# Designing a minibinder against a weevil dUTPase

A histidine, its ring able both to pack and to hydrogen bond, sits in a loop near the start of our target, the deoxyuridine 5'-triphosphate nucleotidohydrolase (dUTPase) of Sitophilus oryzae. Neighboring loops and strands complete the site.

Target sequence: MEQEQVPILKYNKIVSHAFEPTKGSLRAAGYDLKSLLNTIVPAKGKATIPTGIKLELPKNCYGRIAPRSGLAVNHFIDVGAGVIDEDYRGEIKVVLFNHSDEDFHVQIGDRVAQIICERIFCPLLQEEEKSISNTERGEDGFGSTGK

Starting binder, 94 residues: GNKFKDLVIKIFEFLFDLILEIAKNTKNPKAKKLAISYYKYFKSFVEFVKNLNLGDEDIVYLFTQFLETFENFLNQIKKYEDEDYDYFDYFFDQ

A model of the two together, with the target as the first chain:
Amino acid sequence: MEQEQVPILKYNKIVSHAFEPTKGSLRAAGYDLKSLLNTIVPAKGKATIPTGIKLELPKNCYGRIAPRSGLAVNHFIDVGAGVIDEDYRGEIKVVLFNHSDEDFHVQIGDRVAQIICERIFCPLLQEEEKSISNTERGEDGFGSTGK
Amino acid sequence: GNKFKDLVIKIFEFLFDLILEIAKNTKNPKAKKLAISYYKYFKSFVEFVKNLNLGDEDIVYLFTQFLETFENFLNQIKKYEDEDYDYFDYFFDQ
């Protein structure tokens, strides 16, 4: 008899004062990642924020570093380079872009992003010598299906 | 050990003096504001590190993060100074 298993996201602290990733609620999509140091994301600029955390992702997923909605809405903070491959074992760093005209201040322990474990297929790539199969959408994009 | 940590802290303090010199010498208001903010944050971070009982490996790791943050600061200062190219030329004491 097989038992259903909840996947486990494992983590290490690179330094003992690094912060455990936390969820805002039991059913939250991601774990909040916290800044290891004080820094600034300059107006119209970027910064890479160390977390002091390494992760072991569950099998068959990648880690998506996603913006926190409050930071996006209130401070125009966006996340760059947010794909963490399943086999990555380096430090989790958060690239933040600041689209506003005001410097964004980061304090040690601030929640700067979240990480979501997203299931994916990792397909093999194969070239097709003939045309790709047709669909009703065909070459139509941008919501203009021919109905 | 404590001697290695003390040496690293002295290097941090030298870099503080460089940040203050940038703040004093820049005519670009954005660069000045940024330099003052980085000075305060780096000073606070060093005080935080002084109060931790860290091994040498942890000190090296944290020093590396500091240097990367410092490099980002310098790049941003240069970006702001490039908005005012005439001021940047003045640095060479023409």

That histidine is the target's His17. The binder meets the site mainly through its second and third helices. Each mutant carries replacements in the binder and is compared with the incumbent, the best design so far. All structures and binding effects here are computed, and none is measured.

## 1. What follows from changing leucine 34 to phenylalanine and tyrosine 41 to arginine?

Result: The mutant ranks worse. On helix 2, Phe34 adds the target's Pro42 to the leucine's contact with Ile40. Arg41 still hydrogen bonds to target His105, but gives up Thr39 and Gln107. A flexible chain may cover this patch less well than a ring, though either replacement could be responsible.

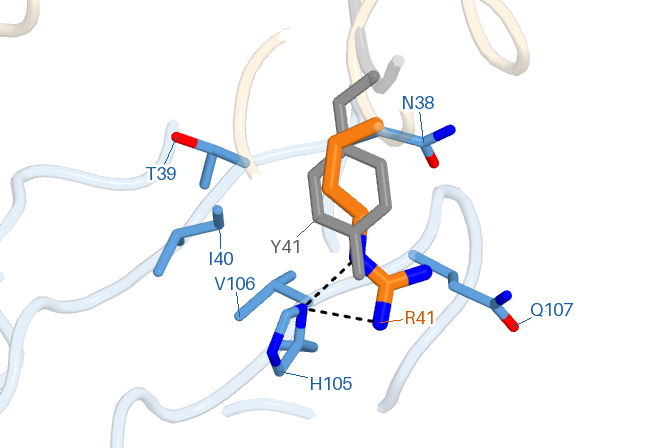
Tyrosine 41 to arginine near target Ile40 and His105, with the old side chain gray, the new one orange and target residues blue. Throughout, dashed lines are the polar contacts of just the one model drawn; a bond that most other predictions lack is treated as absent in the text.

## 2. What if aspartate 58 goes to glutamate and asparagine 72 to glutamine?

Result: The pair ranks better and becomes the incumbent. Both helix 3 side chains grow by one carbon. Glu58 stays against target Val15 and gains a hydrogen bond to the backbone of Ser16, while Gln72 bonds to the target backbone at Thr48 instead of Lys46. Extra reach plausibly helps, but the credit cannot be divided.

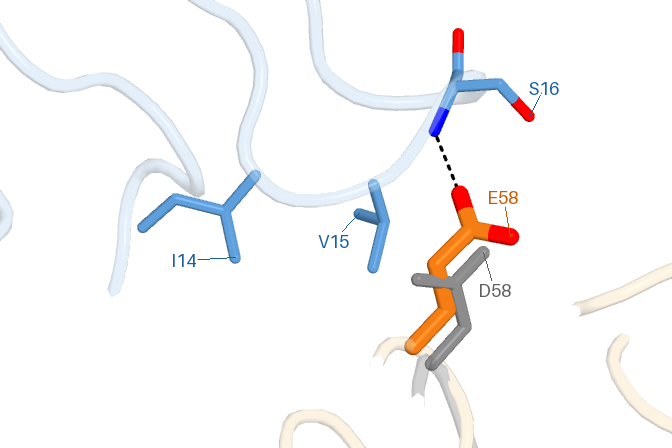
Aspartate 58 to glutamate beside target Ile14, Val15 and Ser16.

## 3. How do tyrosine 41 to tryptophan and leucine 62 to asparagine fare?

Result: Together they rank far worse. Trp41 keeps the hydrogen bond to target His105, but loses the one to Gln107 and the contact with Thr39. On helix 3, Leu62 lies against target Val15 and His17, whereas Asn62 only hydrogen bonds to His17. That may be poor payment for lost nonpolar contact, although the bulkier tryptophan could also be costly.

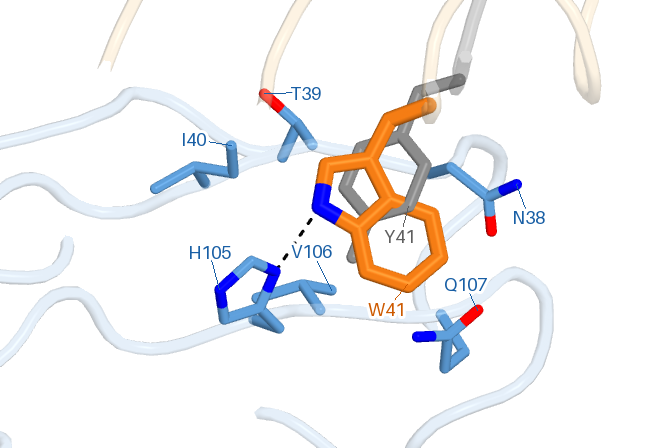
Tyrosine 41 to tryptophan near target Asn38, Ile40 and His105.

## 4. What does tyrosine 41 to phenylalanine do alone?

Result: It ranks worse. The ring still rests on the target's Asn38, Thr39, Ile40 and His105, but without a hydroxyl it cannot hydrogen bond to His105 or Gln107. A new bond from its backbone to Asn38 apparently does not compensate.

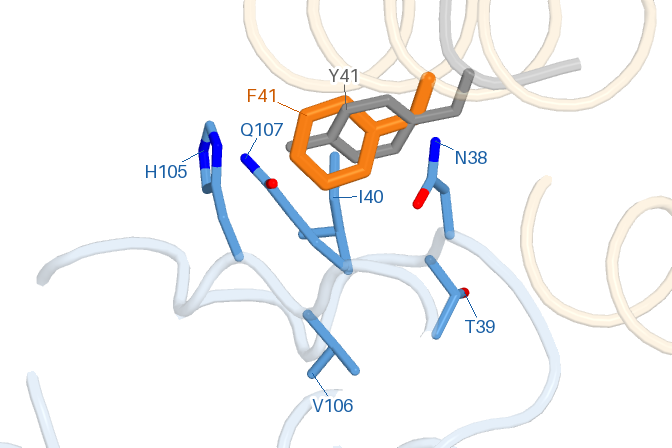
Tyrosine 41 to phenylalanine among target Thr39, Ile40, His105 and Gln107.

## 5. What comes of tyrosine 61 to phenylalanine with glutamate 68 to isoleucine?

Result: This mutant ranks worse. On helix 3, Phe61 still nestles against target Ile14, Val15 and Leu36, but loses the tyrosine's hydrogen bonds to Glu91 and the Gly52 backbone. Ile68 gives up the glutamate's salt bridge with target Lys93 and finds no lasting partner. Either polar loss could explain the drop.

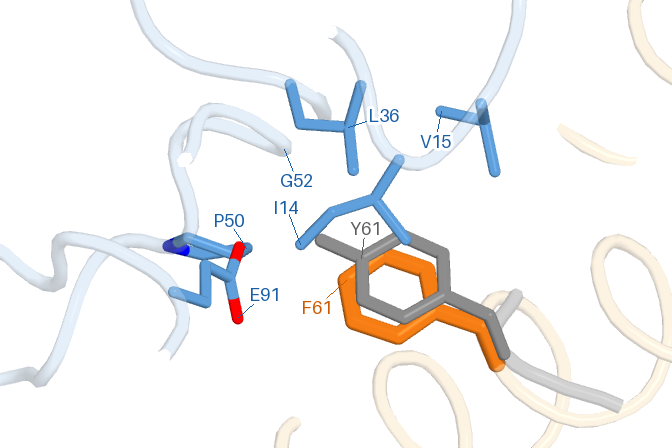
Tyrosine 61 to phenylalanine near target Leu36, Gly52 and Glu91.

## 6. Where does phenylalanine 45 to asparagine lead?

Result: To a design that ranks better, and so to a new incumbent. On helix 2, the phenylalanine touches only target Leu37. Asn45 keeps that contact, adds Asn38 and hydrogen bonds to its backbone, suggesting that a small amide suits this loop. Elsewhere, binder Ser44 bonds to target Asn38 and binder Lys33 forms a salt bridge with target Glu102, while binder Tyr38 loosens from target Ile40.

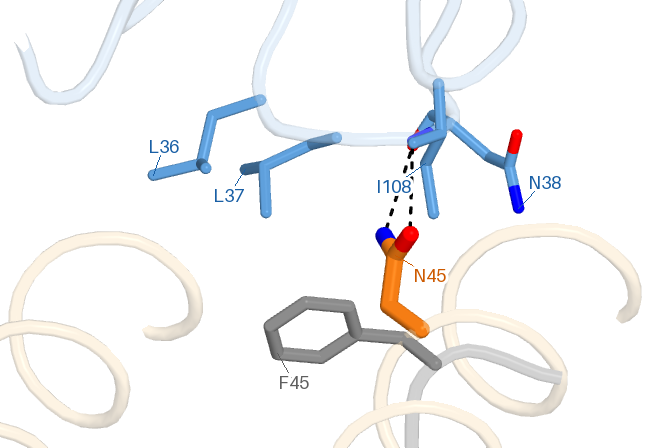
Phenylalanine 45 to asparagine beside target Leu37 and Asn38.

## 7. What happens with glutamine 76 to glycine?

Result: The mutant ranks about the same, and the incumbent stays. Gln76, on helix 3, leans on target Pro42, which glycine only grazes. Other contacts come and go, so this one seems either minor or easily offset.

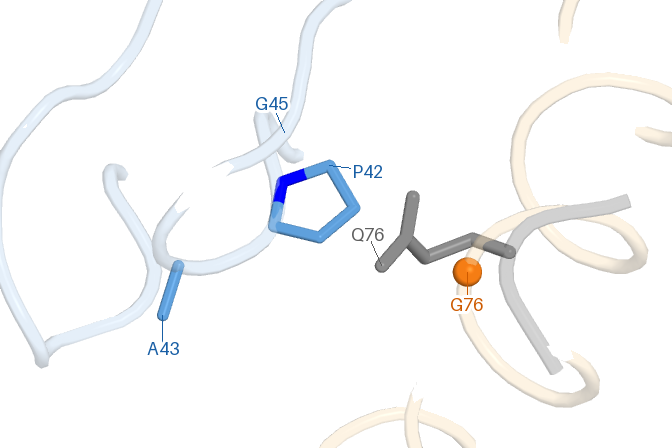
Glutamine 76 to glycine near target Pro42, Ala43 and Gly45.

## 8. And with leucine 34 to alanine?

Result: The design ranks worse. Leu34 covers the target's Ile40 and Pro42, while alanine keeps steady contact with neither. A methyl group is probably too short for this hydrophobic patch.

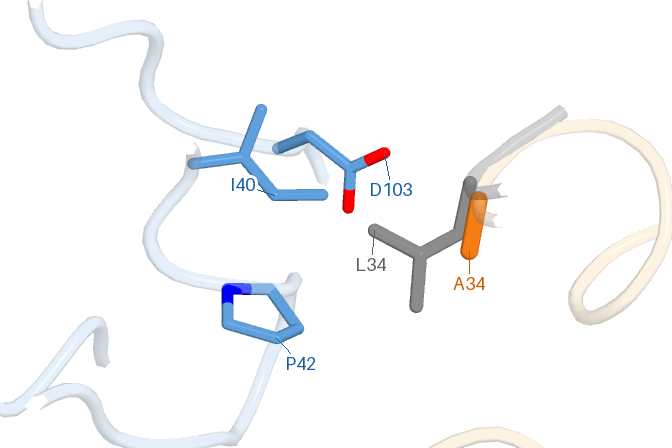
Leucine 34 to alanine opposite target Ile40 and Pro42.

## 9. How does tyrosine 38 to methionine combine with tyrosine 41 to phenylalanine?

Result: The combination ranks worse. At binder position 38, both old and new side chains merely brush target Ile40. Phe41 loses the hydrogen bonds to target His105 and Gln107, plus contact with Thr39. Mutant 4 makes position 41 the likelier cause, though the methionine is never tested alone.

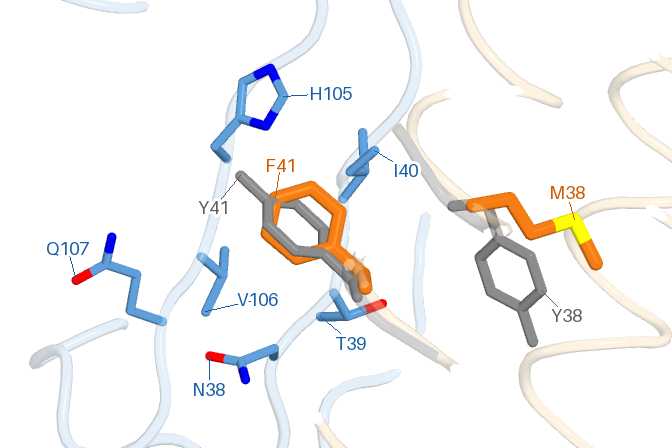
Tyrosine 41 to phenylalanine and tyrosine 38 to methionine near target Ile40 and His105.

## 10. What is the effect of leucine 54 to isoleucine?

Result: The ranking is essentially unchanged, so the leucine stays. In the loop between helices 2 and 3, Leu54 only skims target His17, and Ile54 has no consistent contact. There seems to be little to lose here.

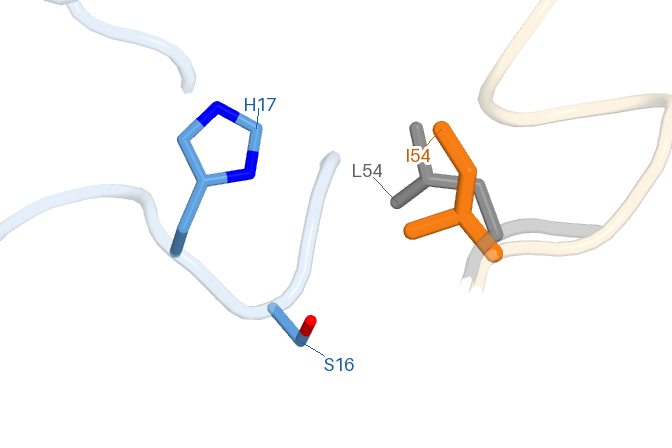
Leucine 54 to isoleucine near target Ser16 and His17.

## 11. What if lysine 33 goes to glutamate and leucine 62 to aspartate?

Result: The mutant ranks far worse. Its modelled pose also changes. Glu33, on helix 2, loses the salt bridge with target Glu102 and instead bonds through its backbone to Asn38. Asp62 abandons target Val15 and His17. Like charges may repel at one position, and a carboxylate may be unwelcome against nonpolar surface at the other, but the effects cannot be separated.

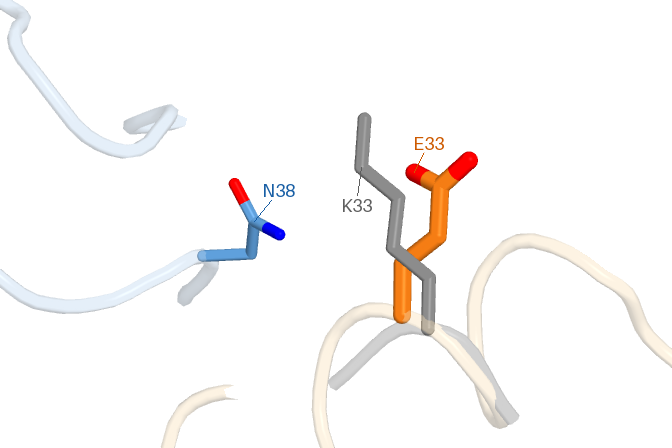
Lysine 33 to glutamate near target Asn38, with the old binder laid onto the new pose.

## 12. How does leucine 52 to aspartate compare?

Result: It ranks worse than the incumbent. From the binder's loop, Leu52 presses against target His17, and aspartate loses that contact. Although histidine can pair with acids, here it appears to serve as a packing surface.

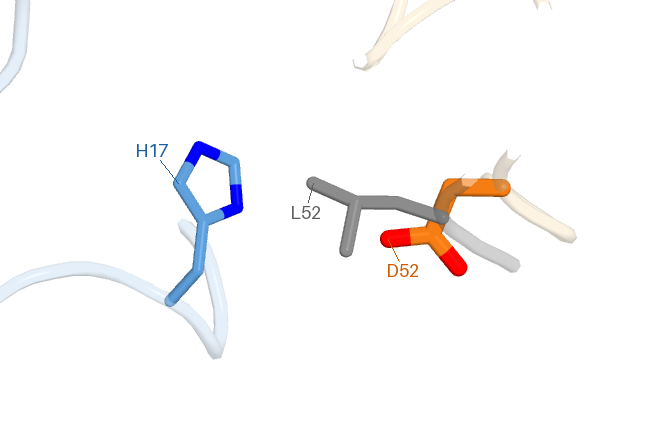
Leucine 52 to aspartate beside target His17.

## 13. What does tyrosine 61 to asparagine bring?

Result: A design that ranks far worse. Asn61 still touches target Ile14 and Val15, but loses Leu36 and Glu91, including the hydrogen bond. New bonds elsewhere, such as binder Gln65 switching from target Lys93 to Glu91, do not rescue it. Since the mutant with phenylalanine here suffers less, the ring's bulk probably matters.

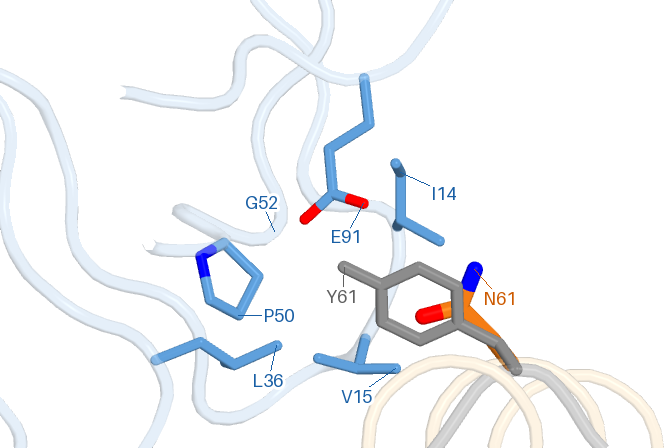
Tyrosine 61 to asparagine among target Ile14, Val15, Leu36 and Glu91.

## 14. What follows from serine 44 to glutamine and lysine 79 to arginine?

Result: This mutant ranks better and takes over as incumbent. On helix 2, Gln44 hydrogen bonds to target Asn38 as serine does, and the neighboring binder Asn45 gains a further bond to that residue. Neither lysine nor arginine at 79, on helix 3, holds a steady target contact. A richer network of amides may help, but neither replacement is isolated.

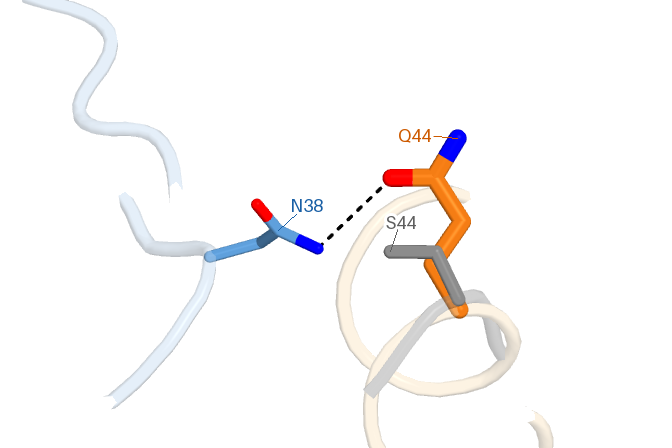
Serine 44 to glutamine beside target Asn38.

## 15. What about aspartate 17 to glutamate?

Result: The two designs rank about level, and the incumbent remains. Binder position 17 lies on helix 1, where neither acid engages the target. Keeping the charge away from the interface would be expected to change little.

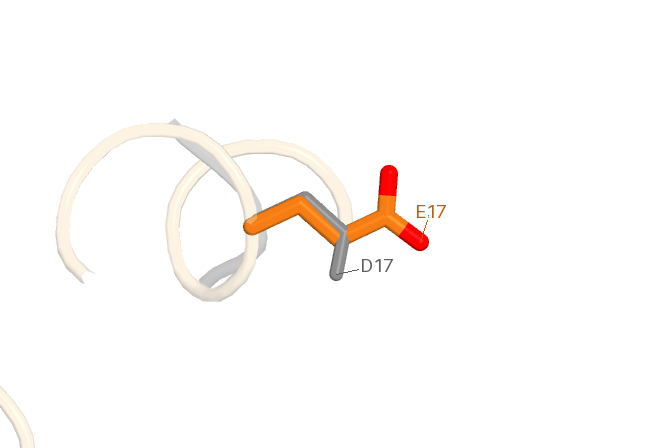
Aspartate 17 to glutamate, with no target residue close enough to be drawn.

## 16. How does tyrosine 41 to phenylalanine fare in this incumbent?

Result: Again it ranks worse. The ring keeps its neighbors, but the hydrogen bond to target His105 disappears. Binder Ser37 and Gln44 also let go of target Ile40 and Asn38, respectively. The hydroxyl may help seat this whole stretch of helix 2.

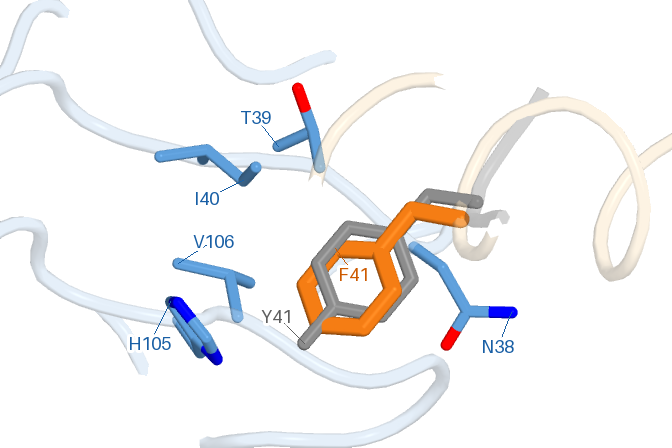
Tyrosine 41 to phenylalanine near target Asn38, Thr39, Ile40 and His105.

## The resulting design

The best design is mutant 14, which ranks far better than the start and has a confidently predicted interface. It carries serine 44 to glutamine, phenylalanine 45 to asparagine, aspartate 58 to glutamate, asparagine 72 to glutamine and lysine 79 to arginine.

Final sequence: GNKFKDLVIKIFEFLFDLILEIAKNTKNPKAKKLAISYYKYFKQNVEFVKNLNLGDEEIVYLFTQFLETFEQFLNQIKRYEDEDYDYFDYFFDQ

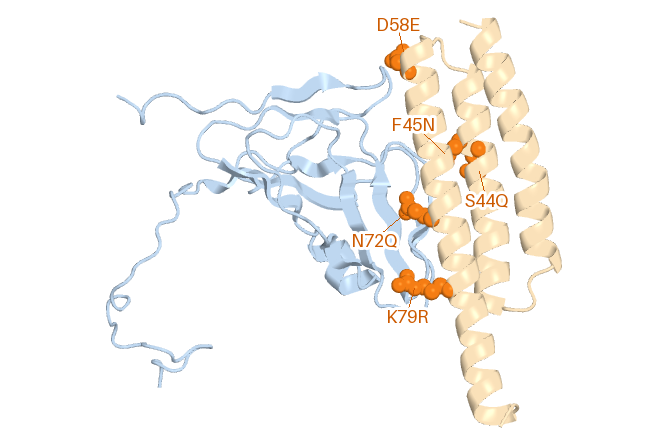
The whole final complex, with the target pale blue, the binder pale orange and side chains that differ from the start as orange spheres.

## What does this target want from a binder?

The predictions favor tyrosines at binder positions 41 and 61, each offering a ring and a hydroxyl. Tyr41 covers target Asn38 through Ile40 and bonds to His105. Tyr61 covers target Ile14, Val15 and Leu36 and bonds to Glu91. Every mutant that replaces either ranks worse.

They also favor leucines at binder position 34, against target Ile40 and Pro42, and at 52 and 62, around target His17, though the evidence for 62 comes only from paired replacements.

Among polar groups, Asn45 facing target Asn38 has the clearest support. Gln44 beside it, and Glu58 and Gln72 reaching the target backbone, each arrive as part of a favorable pair. Binder Lys33 and Glu68 complement target Glu102 and Lys93, although neither is tested alone. Binder positions 17, 54 and 76 tolerate the replacements tried.

For predicted binding, avoid shrinking the side chains at 34 or 61, removing the hydroxyl at 41, or putting short polar or acidic residues in place of the leucines that cover the target's His17.